Side-chain swaps in a nanobody against an HTH crp-type domain-containing protein

The target was an HTH crp-type domain-containing protein from Eubacteriales.

Target sequence: MSVNFRKIIQYITSSEYRYPLNNEFLELLHKEDLKIEFADKNELLISNEMPSNYIFLLLDGYCRTEKYSASGKLLKSIAAGPIQIYGLFEAVHPTLTQHTATIRCITSCAYIRILNKRYIDELLADPAFGWGNIQYLSSFINQVLTENDSLLLNNTRDKLLLQLYQYCPGTRFPTILKVKKEELAQILNISLRTLYRQLDFLYSEGLISSSRGKILITEIQYYKIQDILNGLF

Starting nanobody, numbered sequentially rather than by an antibody scheme: QVQLVESGGGLVQAGDSLRLSCAASGRFFSYLPVGWFRQAPGKERERVASINPSGSETDYADSVKGRFTISRDNAKRTLYLQMNTLKPEDTAVYYCAAKRNSRWKYWGQGTQVTVSS

A model of the two together, with the target as the first chain:
Amino acid sequence: MSVNFRKIIQYITSSEYRYPLNNEFLELLHKEDLKIEFADKNELLISNEMPSNYIFLLLDGYCRTEKYSASGKLLKSIAAGPIQIYGLFEAVHPTLTQHTATIRCITSCAYIRILNKRYIDELLADPAFGWGNIQYLSSFINQVLTENDSLLLNNTRDKLLLQLYQYCPGTRFPTILKVKKEELAQILNISLRTLYRQLDFLYSEGLISSSRGKILITEIQYYKIQDILNGLF
Amino acid sequence: QVQLVESGGGLVQAGDSLRLSCAASGRFFSYLPVGWFRQAPGKERERVASINPSGSETDYADSVKGRFTISRDNAKRTLYLQMNTLKPEDTAVYYCAAKRNSRWKYWGQGTQVTVSS
Repeated sequence: MSVNFRKIIQYITSSEYRYPLNNEFLELLHKEDLKIEFADKNELLISNEMPSNYIFLLLDGYCRTEKYSASGKLLKSIAAGPIQIYGLFEAVHPTLTQHTATIRCITSCAYIRILNKRYIDELLADPAFGWGNIQYLSSFINQVLTENDSLLLNNTRDKLLLQLYQYCPGTRFPTILKVKKEELAQILNISLRTLYRQLDFLYSEGLISSSRGKILITEIQYYKIQDILNGLF
Repeated sequence: QVQLVESGGGLVQAGDSLRLSCAASGRFFSYLPVGWFRQAPGKERERVASINPSGSETDYADSVKGRFTISRDNAKRTLYLQMNTLKPEDTAVYYCAAKRNSRWKYWGQGTQVTVSS
């Protein structure tokens, strides 16, 4: 168990981190037998399904997460620089043994590679270090959820379709939606005028119907919307 | 990508001192182990001295121990070799080099040092 190990990692993962590391931190890395490694632009830092044996701490450069959807579409995150602790999720998970996504270098990168056991032993030895890494994972989950929404929903039309679909129980047709259009516009964070324009497009495409001023969705329309939404994922 | 440029070579007499400098470009200099190599006519290139990123650990060839001192200034992205008590057998082209992922990958073009008796 090493105070120096935790000190280095806490600095690199803090808002105070400044590239490049000064000589004090370079010496701490040396004493801890932590080597700085380098990857070229477009090189894979992590390949999907590679054994999860190491945590990768990004020191400089930008990387992107990549994975294939069930339909074979390549999904790419926004490129991000430090702070990034790649592989931590897999390392602390009780059953994952492989990395769950590919990490590609968008620029040349500098990083440290740390054996999972060594990192986990330090997490367990110091509650403050453990808590900081839990906070990192919480932020990572929030980022993934935010980017997942962006990947799934490119435009107002697709967001509207998802919301209308979610109002349908899927068991009784036709379904007349009870939501007020003003409420729907607020939920989607758009103007009422924009909502009416988007609804008009959906009416004209035959994806929804109108009944006495309310949105009506038939069984055929429901499954057609479902197919469209599944193609977005 | 690191570019390295040596300076400070020249013709000196045995017993003189000389200081070589190596200017580095590239944002990763402070993270790389660096060193000096030399190649005399008809001989293979040999390591003269090396220094780790922090500057805390140095290593020297036996033939130069006690006479040569390697140092680095990470803020200025510069590597130095102070050569004292020069001998004719120190005559060589001196190269600055940087190590990447356990290999000496980046090399300067070299600077000539000639020591006359």

All structures and binding effects here were computed, and experiments would be needed to confirm them.

1. Swapping phenylalanine 28 to histidine, in the binder's CDR1 loop, rendered it neither more nor less potent in predicted binding. Phenylalanine had rested against the target's Phe38, Asp60, Ser108, Cys109 and Ala110. Histidine touched target Tyr19, Phe38 and Ala110 and hydrogen-bonded to Asp60, while the binder's Arg27 lost its hydrogen bonds to target Ser108. Gains and losses may have cancelled, and phenylalanine stayed.

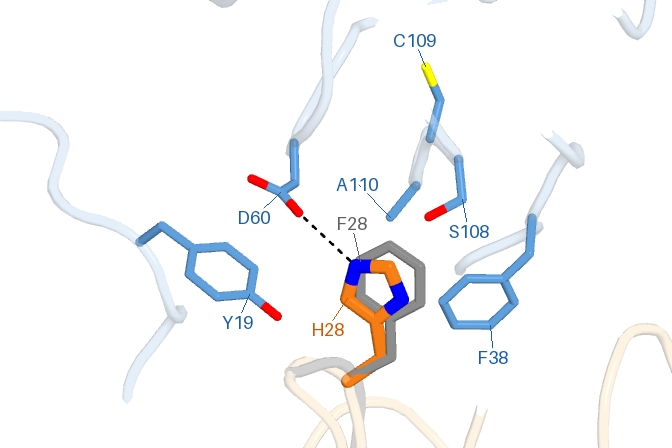
Phenylalanine 28 (gray) to histidine (orange), with target Tyr19, Phe38, Asp60 and Ala110 among the residues in blue. In every panel, a dashed line is a polar contact in that particular model; the discussion ignores those that don't recur across predictions.

2. The arginine 27 to phenylalanine variant, also in CDR1, was predicted to engage the target far less strongly than the best design so far. Arginine had formed a salt bridge with target Asp60, hydrogen bonds to Ser108 and, through its own backbone, a hydrogen bond to Tyr19. The variant could not be placed reliably on the target. A phenyl ring cannot pair with a carboxylate as arginine does, which may explain the loss.

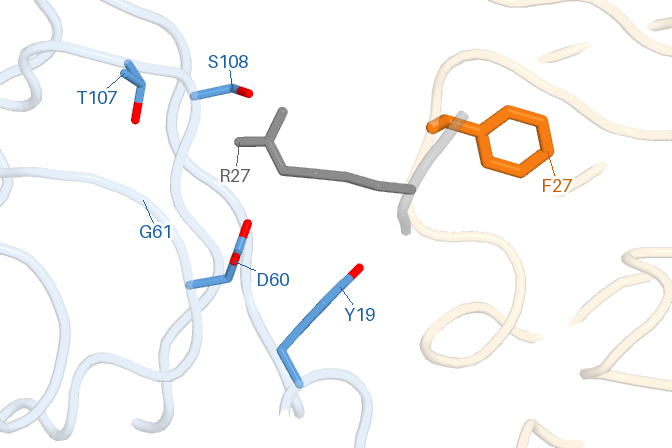
Arginine 27 to phenylalanine, laid onto the earlier design's pose beside target Tyr19, Asp60 and Ser108.

3. For arginine 100 to isoleucine, in CDR3, the computed change in binding was essentially none. Isoleucine kept the contact with target Phe38 but gave up the salt bridge to Asp40. That charge pair therefore seemed dispensable, as can happen when water competes for both partners. The swap was not kept.

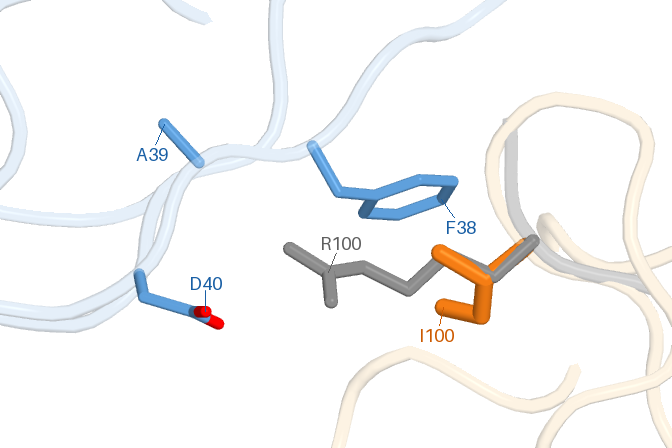
Arginine 100 to isoleucine, with target Phe38, Ala39 and Asp40.

4. The modelled grip of the phenylalanine 28 to tyrosine variant tightened, making it the best design so far. The ring still lay against target Phe38, Asp60, Cys109 and Ala110, and now reached Tyr19. Tyrosine also hydrogen-bonded to target Asp60 and the backbone of Ser108, although binder Arg27 again lost its bonds to Ser108. It probably outdid histidine by adding polar contacts while preserving more of the original packing.

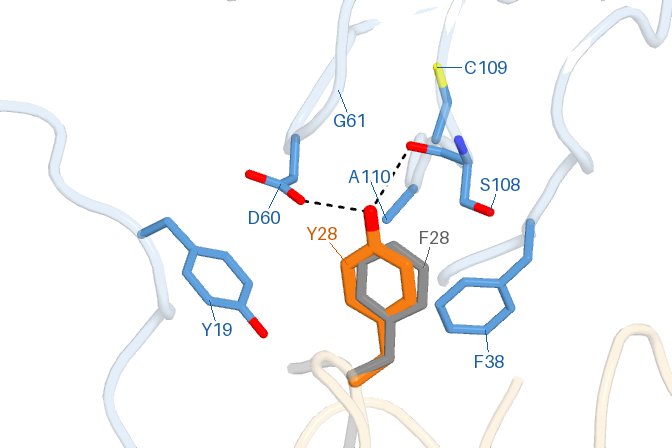
Phenylalanine 28 to tyrosine, with target Tyr19, Phe38, Asp60 and Ser108.

5. Judged against the best design so far, tyrosine 31 to threonine in CDR1 conferred greatly diminished predicted binding. Tyrosine had nestled among the target's Tyr19, Pro20, Leu21, Leu26, Ile36, Phe38, Leu59 and Ala110, with a hydrogen bond to the Leu21 backbone. No dependable complex emerged for the variant. Threonine also carries a hydroxyl, but was probably too short to fill this largely hydrophobic pocket or reach that backbone.

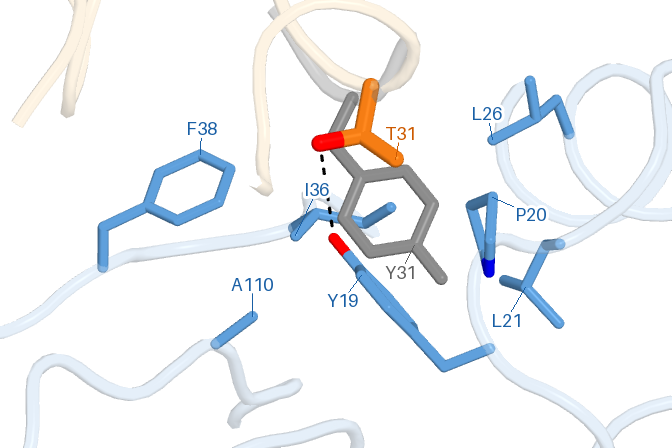
Tyrosine 31 to threonine, with target Tyr19, Leu21, Leu26, Ile36 and Phe38.

6. With serine 30 to glycine in CDR1 and asparagine 52 to glutamine in CDR2 applied together, expected binding was sharply reduced. Serine had only grazed target Pro20 and Leu26, and asparagine had only brushed Glu27 and His30. The variant's placement was uncertain, and such light contacts did not explain so large a drop. Glycine may have loosened its loop, or glutamine crowded its neighbours, but neither swap was tested alone.

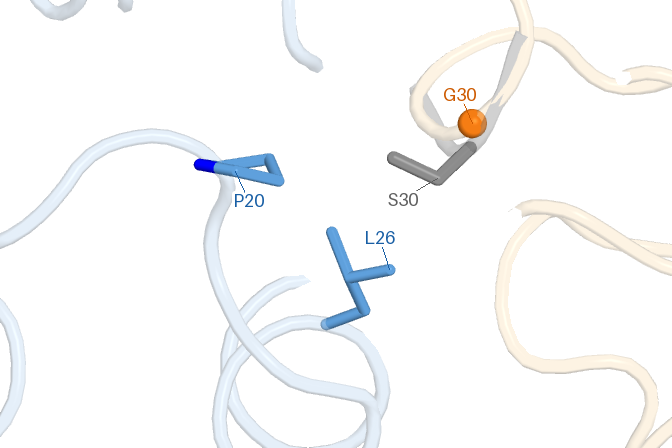
Serine 30 to glycine, with target Pro20 and Leu26.

7. Swapping tyrosine 31 to glutamate, along with glutamate 57 to aspartate in CDR2, rendered the binder far less potent in the prediction. Glu31 touched target Tyr19 and Phe38 and hydrogen-bonded to Tyr19, but left the rest of the pocket. Asp57 lost the hydrogen bond to target His30. Elsewhere, binder Arg27 let go of target Tyr19 and binder Ser54 of target Leu26, and new hydrogen bonds from binder Tyr28 and Tyr106 did not compensate. A charge in a hydrophobic pocket was a plausible cause, though the two swaps were not separated.

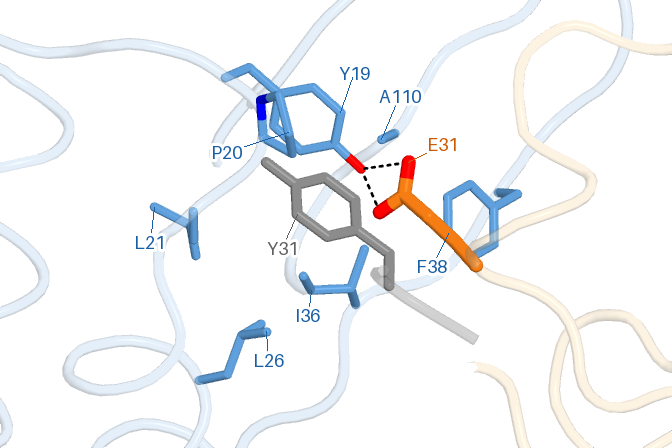
Tyrosine 31 to glutamate, with target Tyr19, Leu21, Leu26, Ile36 and Phe38.

8. The leucine 32 to methionine variant, in CDR1, was predicted to engage the target more strongly than the best design so far, and the swap was carried forward with Tyr28. Both side chains touched only target Phe38, so the contacts did not explain the gain. The flexible, sulfur-containing chain may simply have fitted the aromatic ring better.

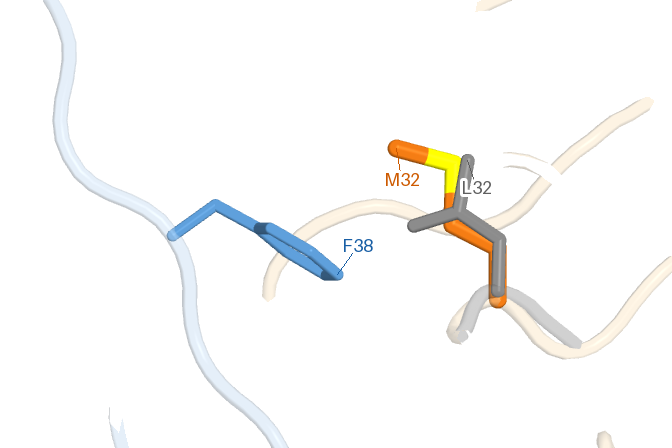
Leucine 32 to methionine, with target Phe38.

9. For tyrosine 31 to threonine, now tried beside the binder's Met32, the computed change in binding was a large decrease. Tyrosine had still occupied its pocket and bonded to the backbone of target Leu21, and without it there was again no trustworthy placement. The improved neighbour evidently could not make up for the missing ring.

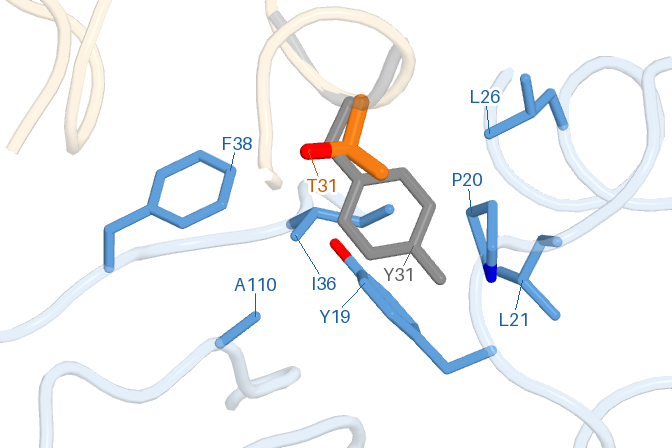
Tyrosine 31 to threonine, with target Pro20, Leu21, Ile36, Phe38 and Ala110.

10. The modelled grip of the variant combining tyrosine 28 to leucine with tyrosine 31 to valine loosened greatly. Both tyrosines had pressed on target Tyr19, Phe38 and Ala110, and each had hydrogen-bonded to the target's backbone. The variant found no convincing bound arrangement. The smaller aliphatic side chains offered neither rings nor hydroxyls, suggesting that hydrophobicity alone was insufficient in at least one of these positions.

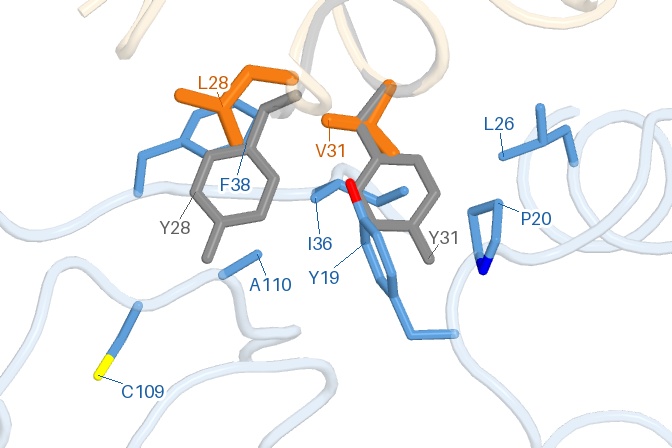
Tyrosine 28 to leucine and tyrosine 31 to valine, laid onto the earlier design's pose beside target Tyr19, Ile36, Phe38 and Ala110.

11. Judged against the best design so far, arginine 27 to valine conferred much weaker predicted binding. Valine made no lasting contact with the target, so the salt bridge to Asp60 disappeared, along with the packing and backbone hydrogen bond to Tyr19. Binder Tyr28 gained a contact with target Ser108, to little apparent benefit. Together with the phenylalanine swap at this position, this pointed to a need for arginine's reach and positive charge.

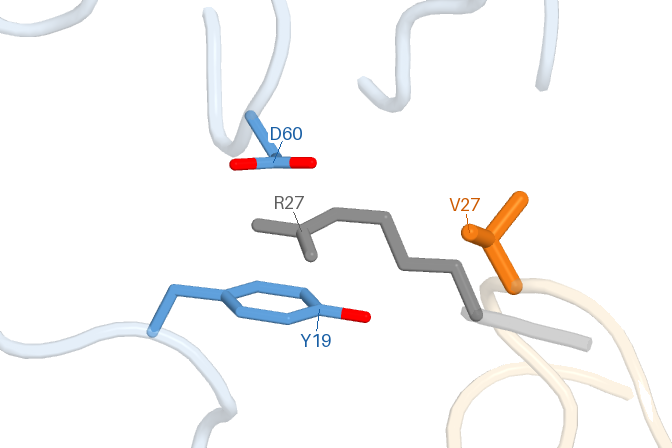
Arginine 27 to valine, with target Tyr19 and Asp60.

12. With glutamate 57 to aspartate and arginine 100 to tyrosine applied, expected binding was enhanced, and both swaps entered the best design so far. Asp57 touched target His30 without the former hydrogen bond, while binder Asn52 gained one to that histidine. Tyr100 stayed against target Phe38 and traded salt bridges with Asp40 and Glu43 for hydrogen bonds to the Asp40 side chain and the backbones of Ala39 and Asp40. Binder Asn101 also settled against target Phe38, and binder Tyr28 against target Ser108. The new hydrogen bonds may have helped, but neither swap could be credited alone.

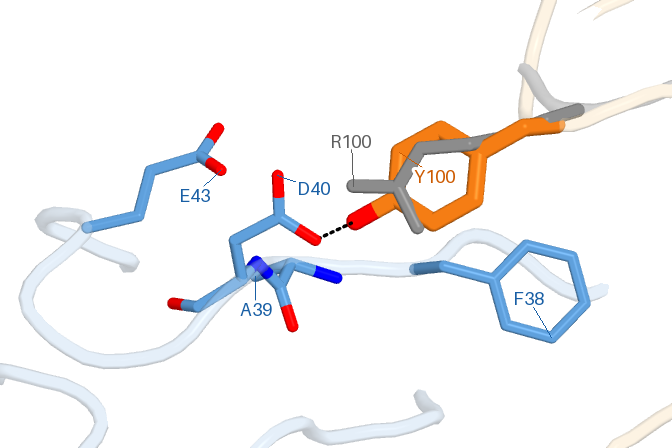
Arginine 100 to tyrosine, with target Phe38, Ala39, Asp40 and Glu43.

13. Swapping tyrosine 28 to serine rendered the binder far less potent in predicted binding, with no well-defined complex. Tyrosine had spanned target Tyr19, Phe38, Asp60 and the stretch from Ser108 to Ala110. Serine retained a hydroxyl but lacked the ring, which probably both supplied the packing and held the hydroxyl within reach of its partners.

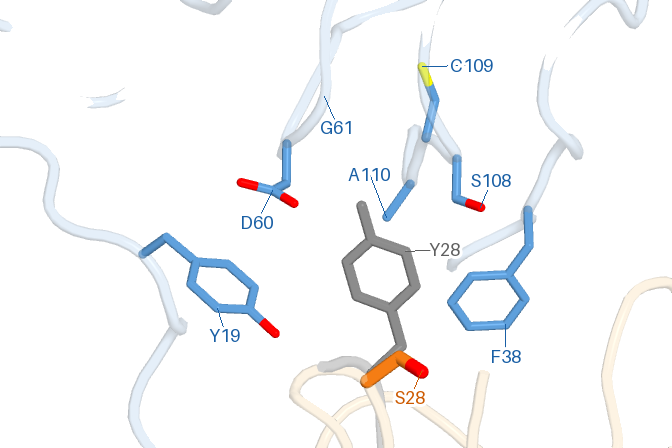
Tyrosine 28 to serine, laid onto the earlier design's pose beside target Tyr19, Phe38, Asp60 and Ser108.

14. The proline 53 to tryptophan variant, in CDR2, was predicted to engage the target far less strongly than the best design so far. Proline had leaned on Leu26 in a target helix, and the variant could not be positioned with confidence. Tryptophan may have been too bulky there, or the loop may have depended on proline's rigidity.

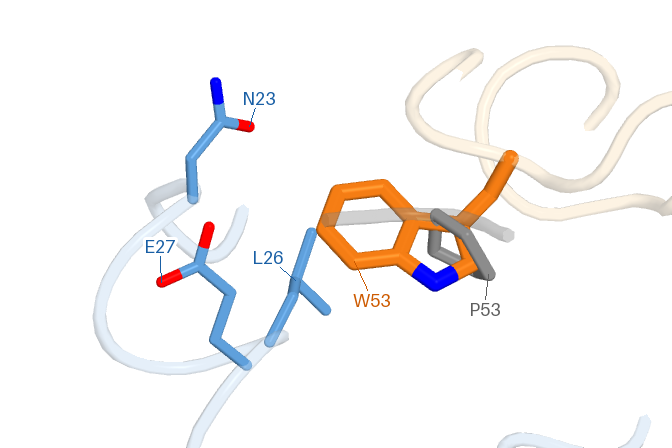
Proline 53 to tryptophan, with target Asn23, Leu26 and Glu27.

The best design overall was variant 12, carrying phenylalanine 28 to tyrosine, leucine 32 to methionine, glutamate 57 to aspartate and arginine 100 to tyrosine. Its predicted binding was far better than that of the starting nanobody, and its interface was modelled with confidence.

Final sequence: QVQLVESGGGLVQAGDSLRLSCAASGRYFSYMPVGWFRQAPGKERERVASINPSGSDTDYADSVKGRFTISRDNAKRTLYLQMNTLKPEDTAVYYCAAKYNSRWKYWGQGTQVTVSS

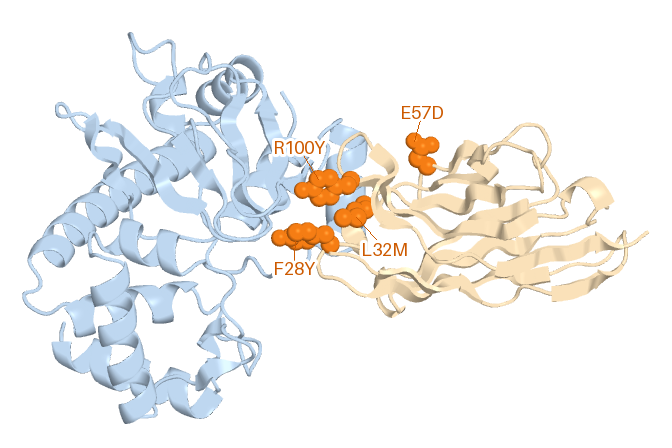
The whole final complex, with the target pale blue, the binder pale orange and the side chains that differ from the start as orange spheres.

The predictions favored a binder anchored by CDR1. They preferred arginine at 27 to pair with target Asp60, tyrosine at 28 to combine packing with hydrogen bonds to target Asp60 and Ser108, and tyrosine at 31 to fill the hydrophobic pocket by target Leu21, Ile36 and Phe38. Around that core, they favored methionine at 32 against target Phe38 and, as a pair, aspartate at 57 with tyrosine at 100, a position that did not appear to need a charge. They argued against hydrophobic replacements for binder Arg27, smaller nonaromatic residues in place of its Tyr28 or Tyr31, tryptophan in place of its Pro53, and glycine at 30 combined with glutamine at 52.